# Mutating a nanobody against an Alcanivorax AAA family ATPase

The target, an AAA family ATPase from Alcanivorax: MAELYAFAGLPGVGKTTLAIALAQRTGATYLRVDAVEQGLRNTCGLAIHAEGYELAAYMATDCLKQGLSVICDSCNTVAASRVGWQQAADAAGAACINIEVICSDAEEHRRRVVARTSSLPGLIVPTWSAVQAREYETWSVPVIRIDTAGRPAQACSEELFANLGV

The starting nanobody, numbered sequentially like the target: QVQLQESGGGLVQAGGSLRLSCAVSGSDFKVAPMGWYRQAPGKQREFVASILKSGAANYRDSVKGRFTISRDNAKNTVYLQMNSLKPEDTAVYYCNALIRFPSGGRRLGHYWGQGTQVTVSS

In silico complex, binder last:
């Protein structure tokens, strides 16, 4: 059965590293909302509001209907986006599994944010103050929480795989 | 057929303790993260605590230091030790587990128990 893996987490927590590791492990289609948004800016000159999430959700449903599992890599910090991923999975009759990535060591998190550069042409990475100001709603639905503080990426991905049974 | 069965709820005075348990029974399944959620009358269901297969635990801020989640992987059972109970902890407590079925006839997903009532009187 195809599954939608909806990642969530602030910039700099290690979310994208784990999402890519899961994609490589499972062969699931990897959709990064930042890449969709930047592509729309670069190609269409579009001022982006919700279009990145909306387009990615549309593509996710289409992949799921074809039997392809999907990984949705986005900050996903508010109920509106979380509901959107659930609805995309529901439209294909697929499970939606929420994965929250955190870094519980605030100084380690700060260092990661400050040191980041973007692999996406044209994408501006956020400042630490912007990350701290990001709206982040508590979870009202089940979520797998992986804490990357003080741990190498491989250990975190192995824990994720064990808890997804992949 | 998979079933989640909660137990250990009841009526207790403020400052008291309760221990909830939830066993996952059935055949042909693998259990991964397990957790506890609660719902008070007229409110939305809210997260209380969760635990990964490794024993790594997460808690709602309002219960940190008072509640302890643990699991016995051999029995597919999760426990919630609730100490220093307060009237605002009054709710139906639900067990949840992420379950994968190797045979593929049923979906990977979060499965819920029926709930057990916890009532904390002042």

All structures and binding effects here are predicted by computer, not measured in a laboratory.

## Design 1: serine in place of Leu52

Gain, loss or no change in predicted binding from this mutation?

Result: A large loss. The binder's Leu52, in CDR2, rests against the target's helical residues Glu159 and Asn163. With serine, no reliable binding arrangement emerges, suggesting that this small polar side chain cannot replace leucine's packing. The starting nanobody remains the working design.

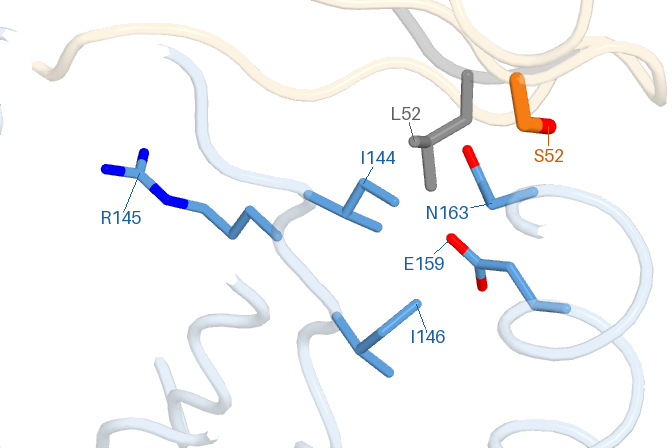
Serine in place of Leu52, with the old side chain gray, the new one orange and target residues, including Glu159 and Asn163, blue. Each close-up shows one of several predicted models, with close polar atoms joined by dashes; the text follows the consensus of the predictions, so the two can differ.

## Design 2: glycine in place of Pro33, tyrosine in place of Arg100

Is modelled binding worse or better with this pair?

Result: Much worse. In CDR1, Pro33 contacts target Ile144 and Asn163, whereas glycine only grazes Asn163. In CDR3, Arg100 forms a salt bridge with target Glu3 and a hydrogen bond to the Leu164 backbone; tyrosine just lies against Gly165. The binder's Arg106 takes over both bonds, apparently without compensating. Either mutation could be responsible, and neither is kept.

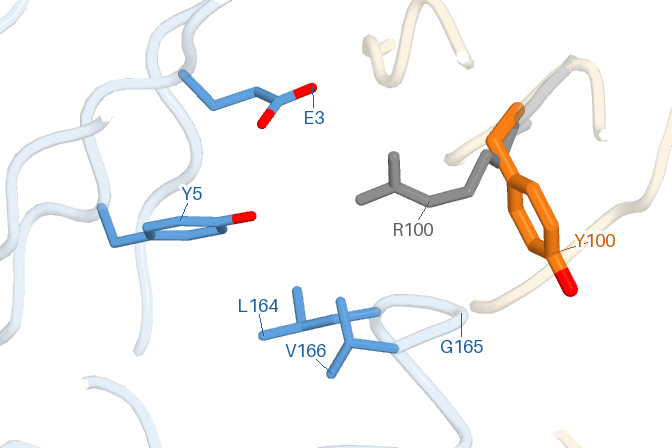
Tyrosine in place of Arg100, near target Glu3, Leu164 and Gly165.

## Design 3: tryptophan in place of Pro33

Does tryptophan cost us any predicted binding?

Result: Yes, a great deal. It keeps target Ile144 and reaches Pro142, but loses Asn163. The binder's Arg100 also loses its salt bridge to target Glu3, although new backbone hydrogen bonds appear. The bulky ring may shift how the loops sit, and proline stays.

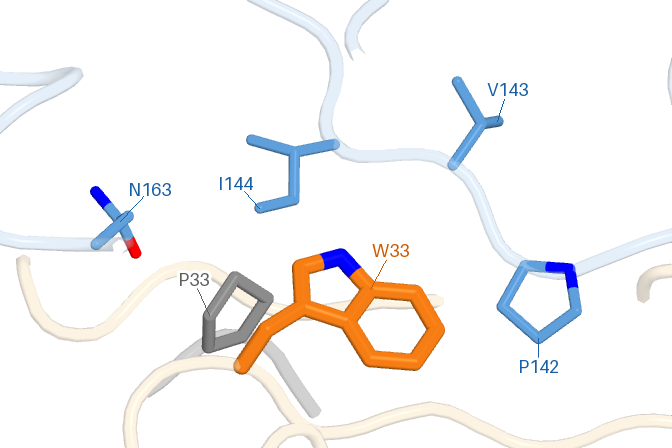
Tryptophan in place of Pro33, near target Pro142, Ile144 and Asn163.

## Design 4: aspartate in place of Leu52, isoleucine in place of Leu98

How would you describe this pair's expected impact on binding?

Result: Strongly negative, most likely. Leu52 covers target Glu159 and Asn163, and CDR3's Leu98 meets Ile144 on a target strand. The mutant has no dependable docked structure. Aspartate could repel Glu159, but isoleucine's share cannot be separated out. Both leucines stay.

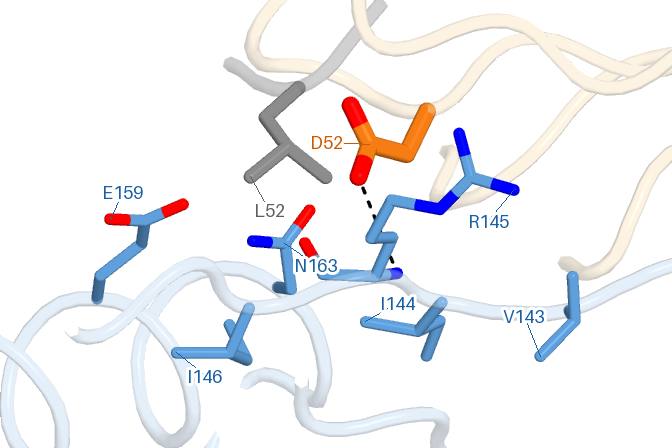
Aspartate in place of Leu52, near target Glu159 and Asn163.

## Design 5: arginine in place of Lys53, phenylalanine in place of Asn96

Do these mutations bring a predicted gain, loss or no change?

Result: A large loss. CDR2 position 53 retains its backbone hydrogen bond to target Asn163, and CDR3 position 96 still touches target Pro142. The binder's Tyr37 and Asn58 even gain hydrogen bonds. The contacts do not explain the decline, and the pair is dropped.

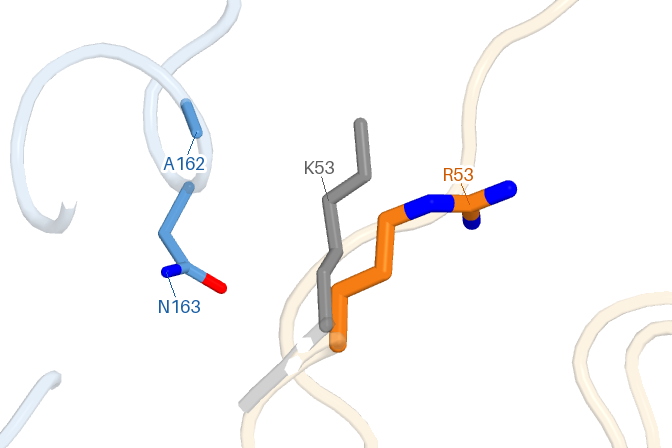
Arginine in place of Lys53, near target Ala162 and Asn163.

## Design 6: leucine in place of Pro33, serine in place of Leu52

Is computed binding worse or better with these together?

Result: Far worse. Leu33 trades target Asn163 for Pro142, while Ser52 hydrogen-bonds to Asn163 but gives up leucine's packing. The nanobody shifts, bringing its Phe47 onto target residues 140 to 142 and losing contacts from its Ala32, Asn58 and His110. Serine alone is already damaging, so Leu33's effect is unclear. Neither is kept.

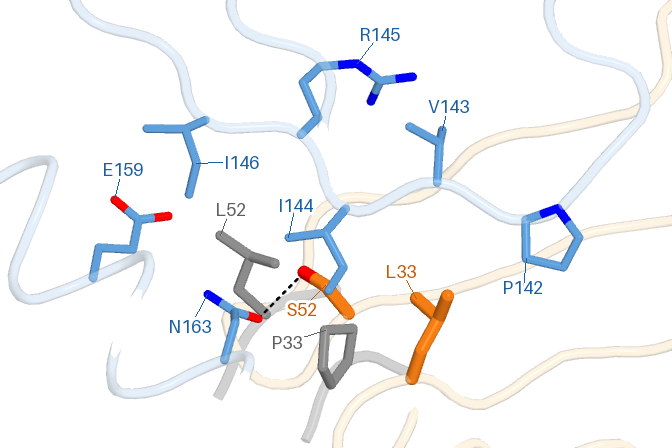
Serine in place of Leu52 and leucine in place of Pro33, near target Pro142, Ile144, Glu159 and Asn163.

## Design 7: aspartate in place of Ser54, phenylalanine in place of Arg107

Does this pair cost us anything in modelled binding?

Result: Yes, binding is lost. Ser54 in CDR2 hydrogen-bonds to target Glu159, whereas aspartate sets a negative charge beside it. In CDR3, phenylalanine touches target Met1 just as arginine does. Repulsion is the likelier cause, though neither mutation is tested alone. The working design is unchanged.

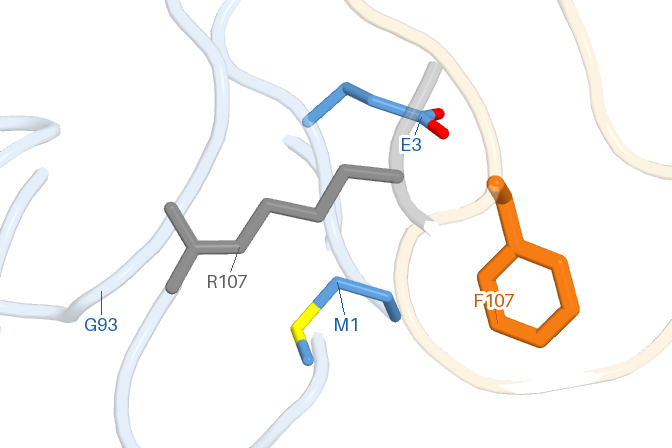
Phenylalanine in place of Arg107, near target Met1, Glu3 and Gly93.

## Design 8: arginine in place of Ala56

How would you describe the predicted impact of this arginine on binding?

Result: Positive, most likely. Ala56 in CDR2 makes no lasting contact. Arginine is long enough to form a salt bridge with target Glu159 and lie against target Arg151. The bridge and added packing seem to outweigh having two positive charges close together. Arg56 joins the working design.

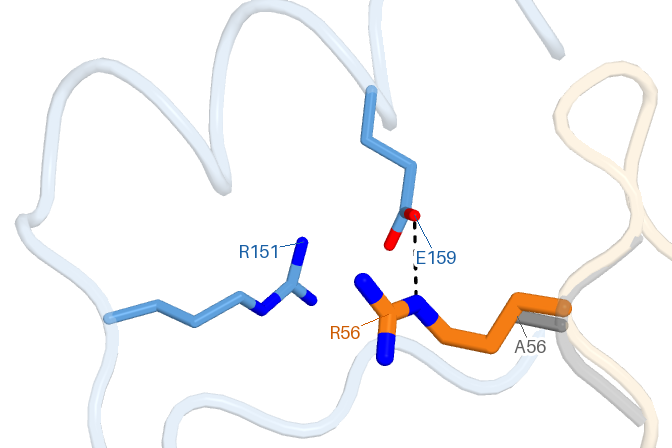
Arginine in place of Ala56, near target Arg151 and Glu159.

## Design 9: leucine in place of Pro33

Gain, loss or no change in computed binding from this mutation alone?

Result: A large loss. Leucine holds target Ile144 and adds Val143, but leaves Asn163, as tryptophan does. Extra hydrophobic contact along this stretch may be a poor exchange for touching the helix. The working design keeps proline.

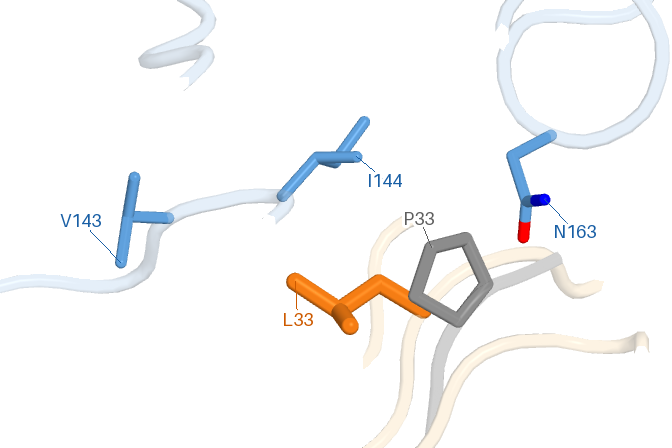
Leucine in place of Pro33, near target Val143, Ile144 and Asn163.

## Design 10: glycine in place of Ala32, tyrosine in place of His110

Is predicted binding worse or better with these mutations?

Result: Better. Glycine in CDR1 loosens alanine's contact with target Asn163, while tyrosine in CDR3 meets target Pro142 as histidine does. Elsewhere, the binder's Ser54 hydrogen-bonds to target Glu159, Leu98 reaches Ile97, and Arg100 hydrogen-bonds to Tyr5, though Arg107 leaves Ala95. A more flexible CDR1 or a larger ring against proline might improve the fit, but the credit cannot be divided. Both mutations join Arg56 in the working design.

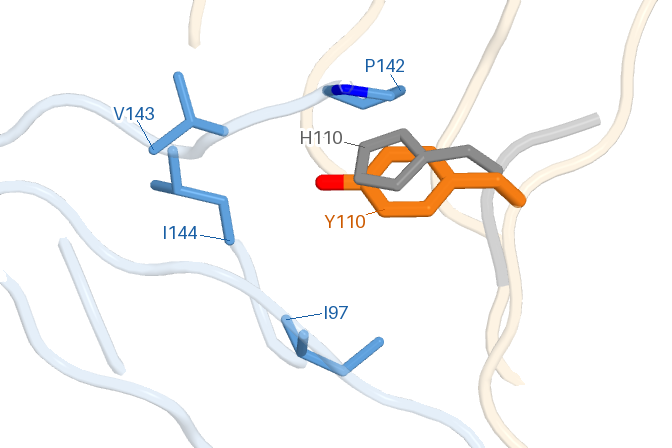
Tyrosine in place of His110, near target Ile97 and Pro142.

## Design 11: asparagine in place of Leu98

Does asparagine cost us any expected binding?

Result: Yes, a lot. Leucine nestles against target Ile97 and Ile144, both on strands, while asparagine hardly reaches either. The binder's Tyr110 picks up Ile97, but its Arg100 loses the bond to target Tyr5. A polar amide probably suits this hydrophobic patch poorly, and leucine stays.

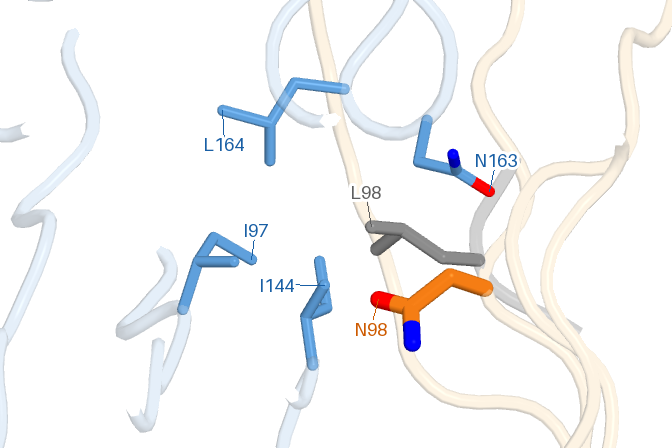
Asparagine in place of Leu98, near target Ile97 and Ile144.

## Design 12: valine in place of Leu52

How would you describe valine's modelled impact on binding?

Result: Strongly negative, most likely. Valine still touches target Asn163 but not Glu159. The binder's Ser54 also loses its hydrogen bond to Glu159, and Lys53 its packing against Asn163. Taken with serine and aspartate, this suggests that the position needs leucine's reach as well as a nonpolar surface. Leucine is retained.

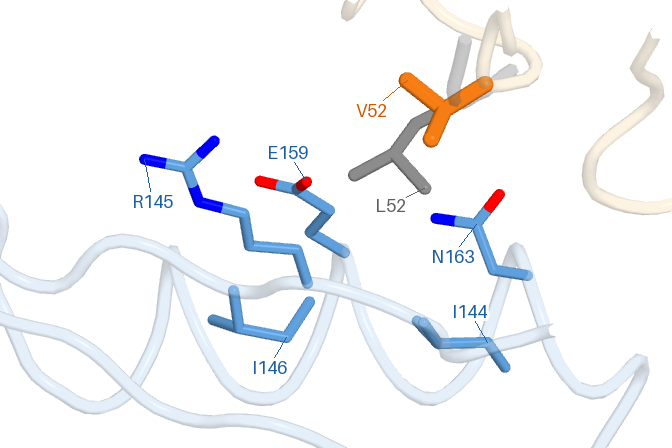
Valine in place of Leu52, near target Glu159 and Asn163.

## Design 13: methionine in place of Pro33, leucine in place of Arg107

Gain, loss or no change in predicted binding from this pair?

Result: Essentially no change. Methionine contacts target Val143 and Ile144, and a backbone hydrogen bond preserves the link to Asn163. Leu107 settles against target Met1, which arginine now only brushes. Keeping Asn163 may help, though the two mutations could also offset each other. Neither is adopted.

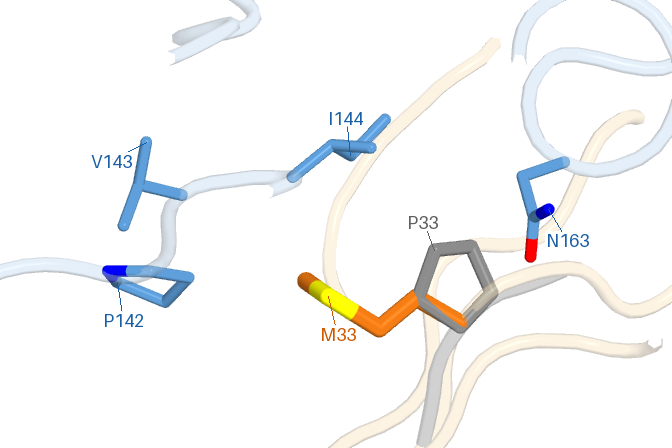
Methionine in place of Pro33, near target Val143, Ile144 and Asn163.

## Design 14: valine in place of Leu98, leucine in place of Tyr110

Is binding expected to be worse or better with this pair?

Result: Worse. Valine keeps target Ile144 but falls short of Ile97. Leu110 still contacts target Pro142, without an aromatic face to offer it. Either reduction in size could weaken the packing, so the cause is uncertain. Leu98 and Tyr110 stay.

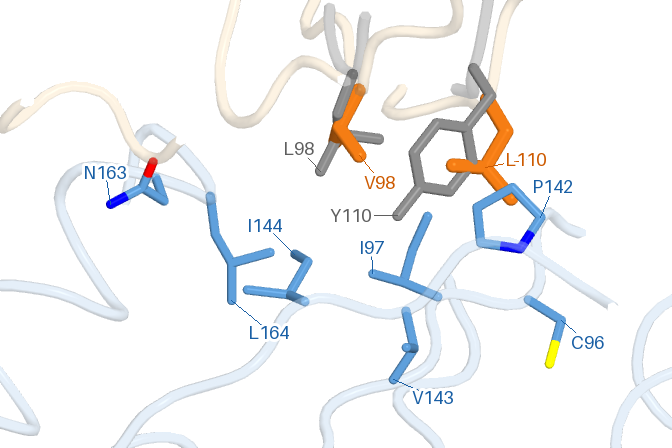
Valine in place of Leu98 and leucine in place of Tyr110, near target Ile97, Pro142 and Ile144.

## Design 15: glutamine in place of Asn58, leucine in place of Asn96

Do these mutations cost us any computed binding?

Result: No cost; binding roughly holds. Glutamine in CDR2 lies against target Arg145, as asparagine does. Leu96 makes fuller contact with target Pro142, but the binder's framework Trp112 loses its own, so one contact may simply replace another. The working design stays as it is.

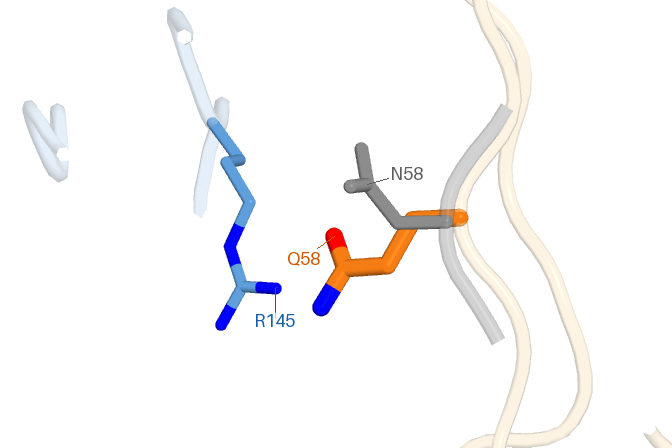
Glutamine in place of Asn58, beside target Arg145.

## Design 16: leucine in place of Pro33, with Gly32 and Tyr110 present

How would you describe leucine's predicted impact on binding in this setting?

Result: Negligible, most likely. Leucine keeps target Ile144 and now makes a backbone hydrogen bond to Asn163, although the binder's Lys53 stops packing there. The same mutation is very costly in Design 9, where the link to Asn163 breaks. Neighbouring Gly32 might let the loop adjust, but Tyr110 also differs. With no gain, proline stays.

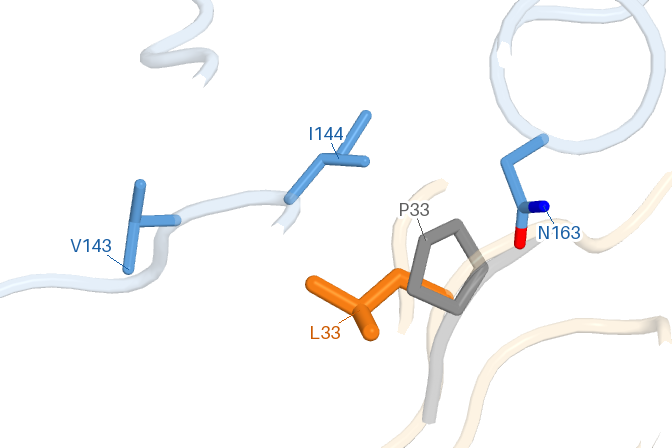
Leucine in place of Pro33, near target Val143, Ile144 and Asn163.

## The final design

The best overall is Design 10, carrying glycine in place of Ala32, arginine in place of Ala56 and tyrosine in place of His110. It is predicted to bind far better than the starting nanobody, with a confidently modelled interface.

Its sequence: QVQLQESGGGLVQAGGSLRLSCAVSGSDFKVGPMGWYRQAPGKQREFVASILKSGRANYRDSVKGRFTISRDNAKNTVYLQMNSLKPEDTAVYYCNALIRFPSGGRRLGYYWGQGTQVTVSS

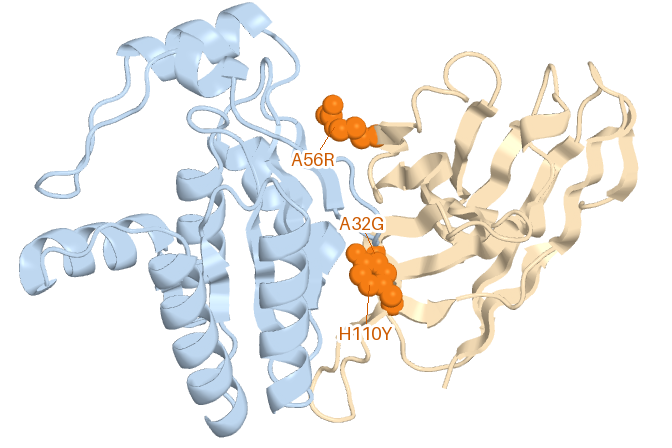
The final complex, with the target pale blue, the binder pale orange and side chains that differ from the start as orange spheres.

## What this target wants from a binder

At the target's Glu159 and Asn163, the predictions favor binder Leu52 for packing, Ser54 as a hydrogen-bond donor and Arg56 as a long, positive partner for the glutamate. They disfavor shorter side chains at 52 and, less certainly, negative charge nearby.

At target Ile97 and Ile144, they favor a hydrophobic residue long enough to touch both, as binder Leu98 is, over a shorter or polar one. Binder position 33 does best when it links target Ile144 with Asn163. Proline does so throughout, leucine and methionine do so only in designs carrying Gly32 and Tyr110, and tryptophan is best avoided.

The favored design surrounds target Pro142 with the aromatic binder residues Tyr37, Tyr110 and Trp112, and uses Arg100 to join target Glu3, Tyr5 and the backbone near the chain's end. Evidence for individual residues in these two groups is weaker, since none is mutated alone.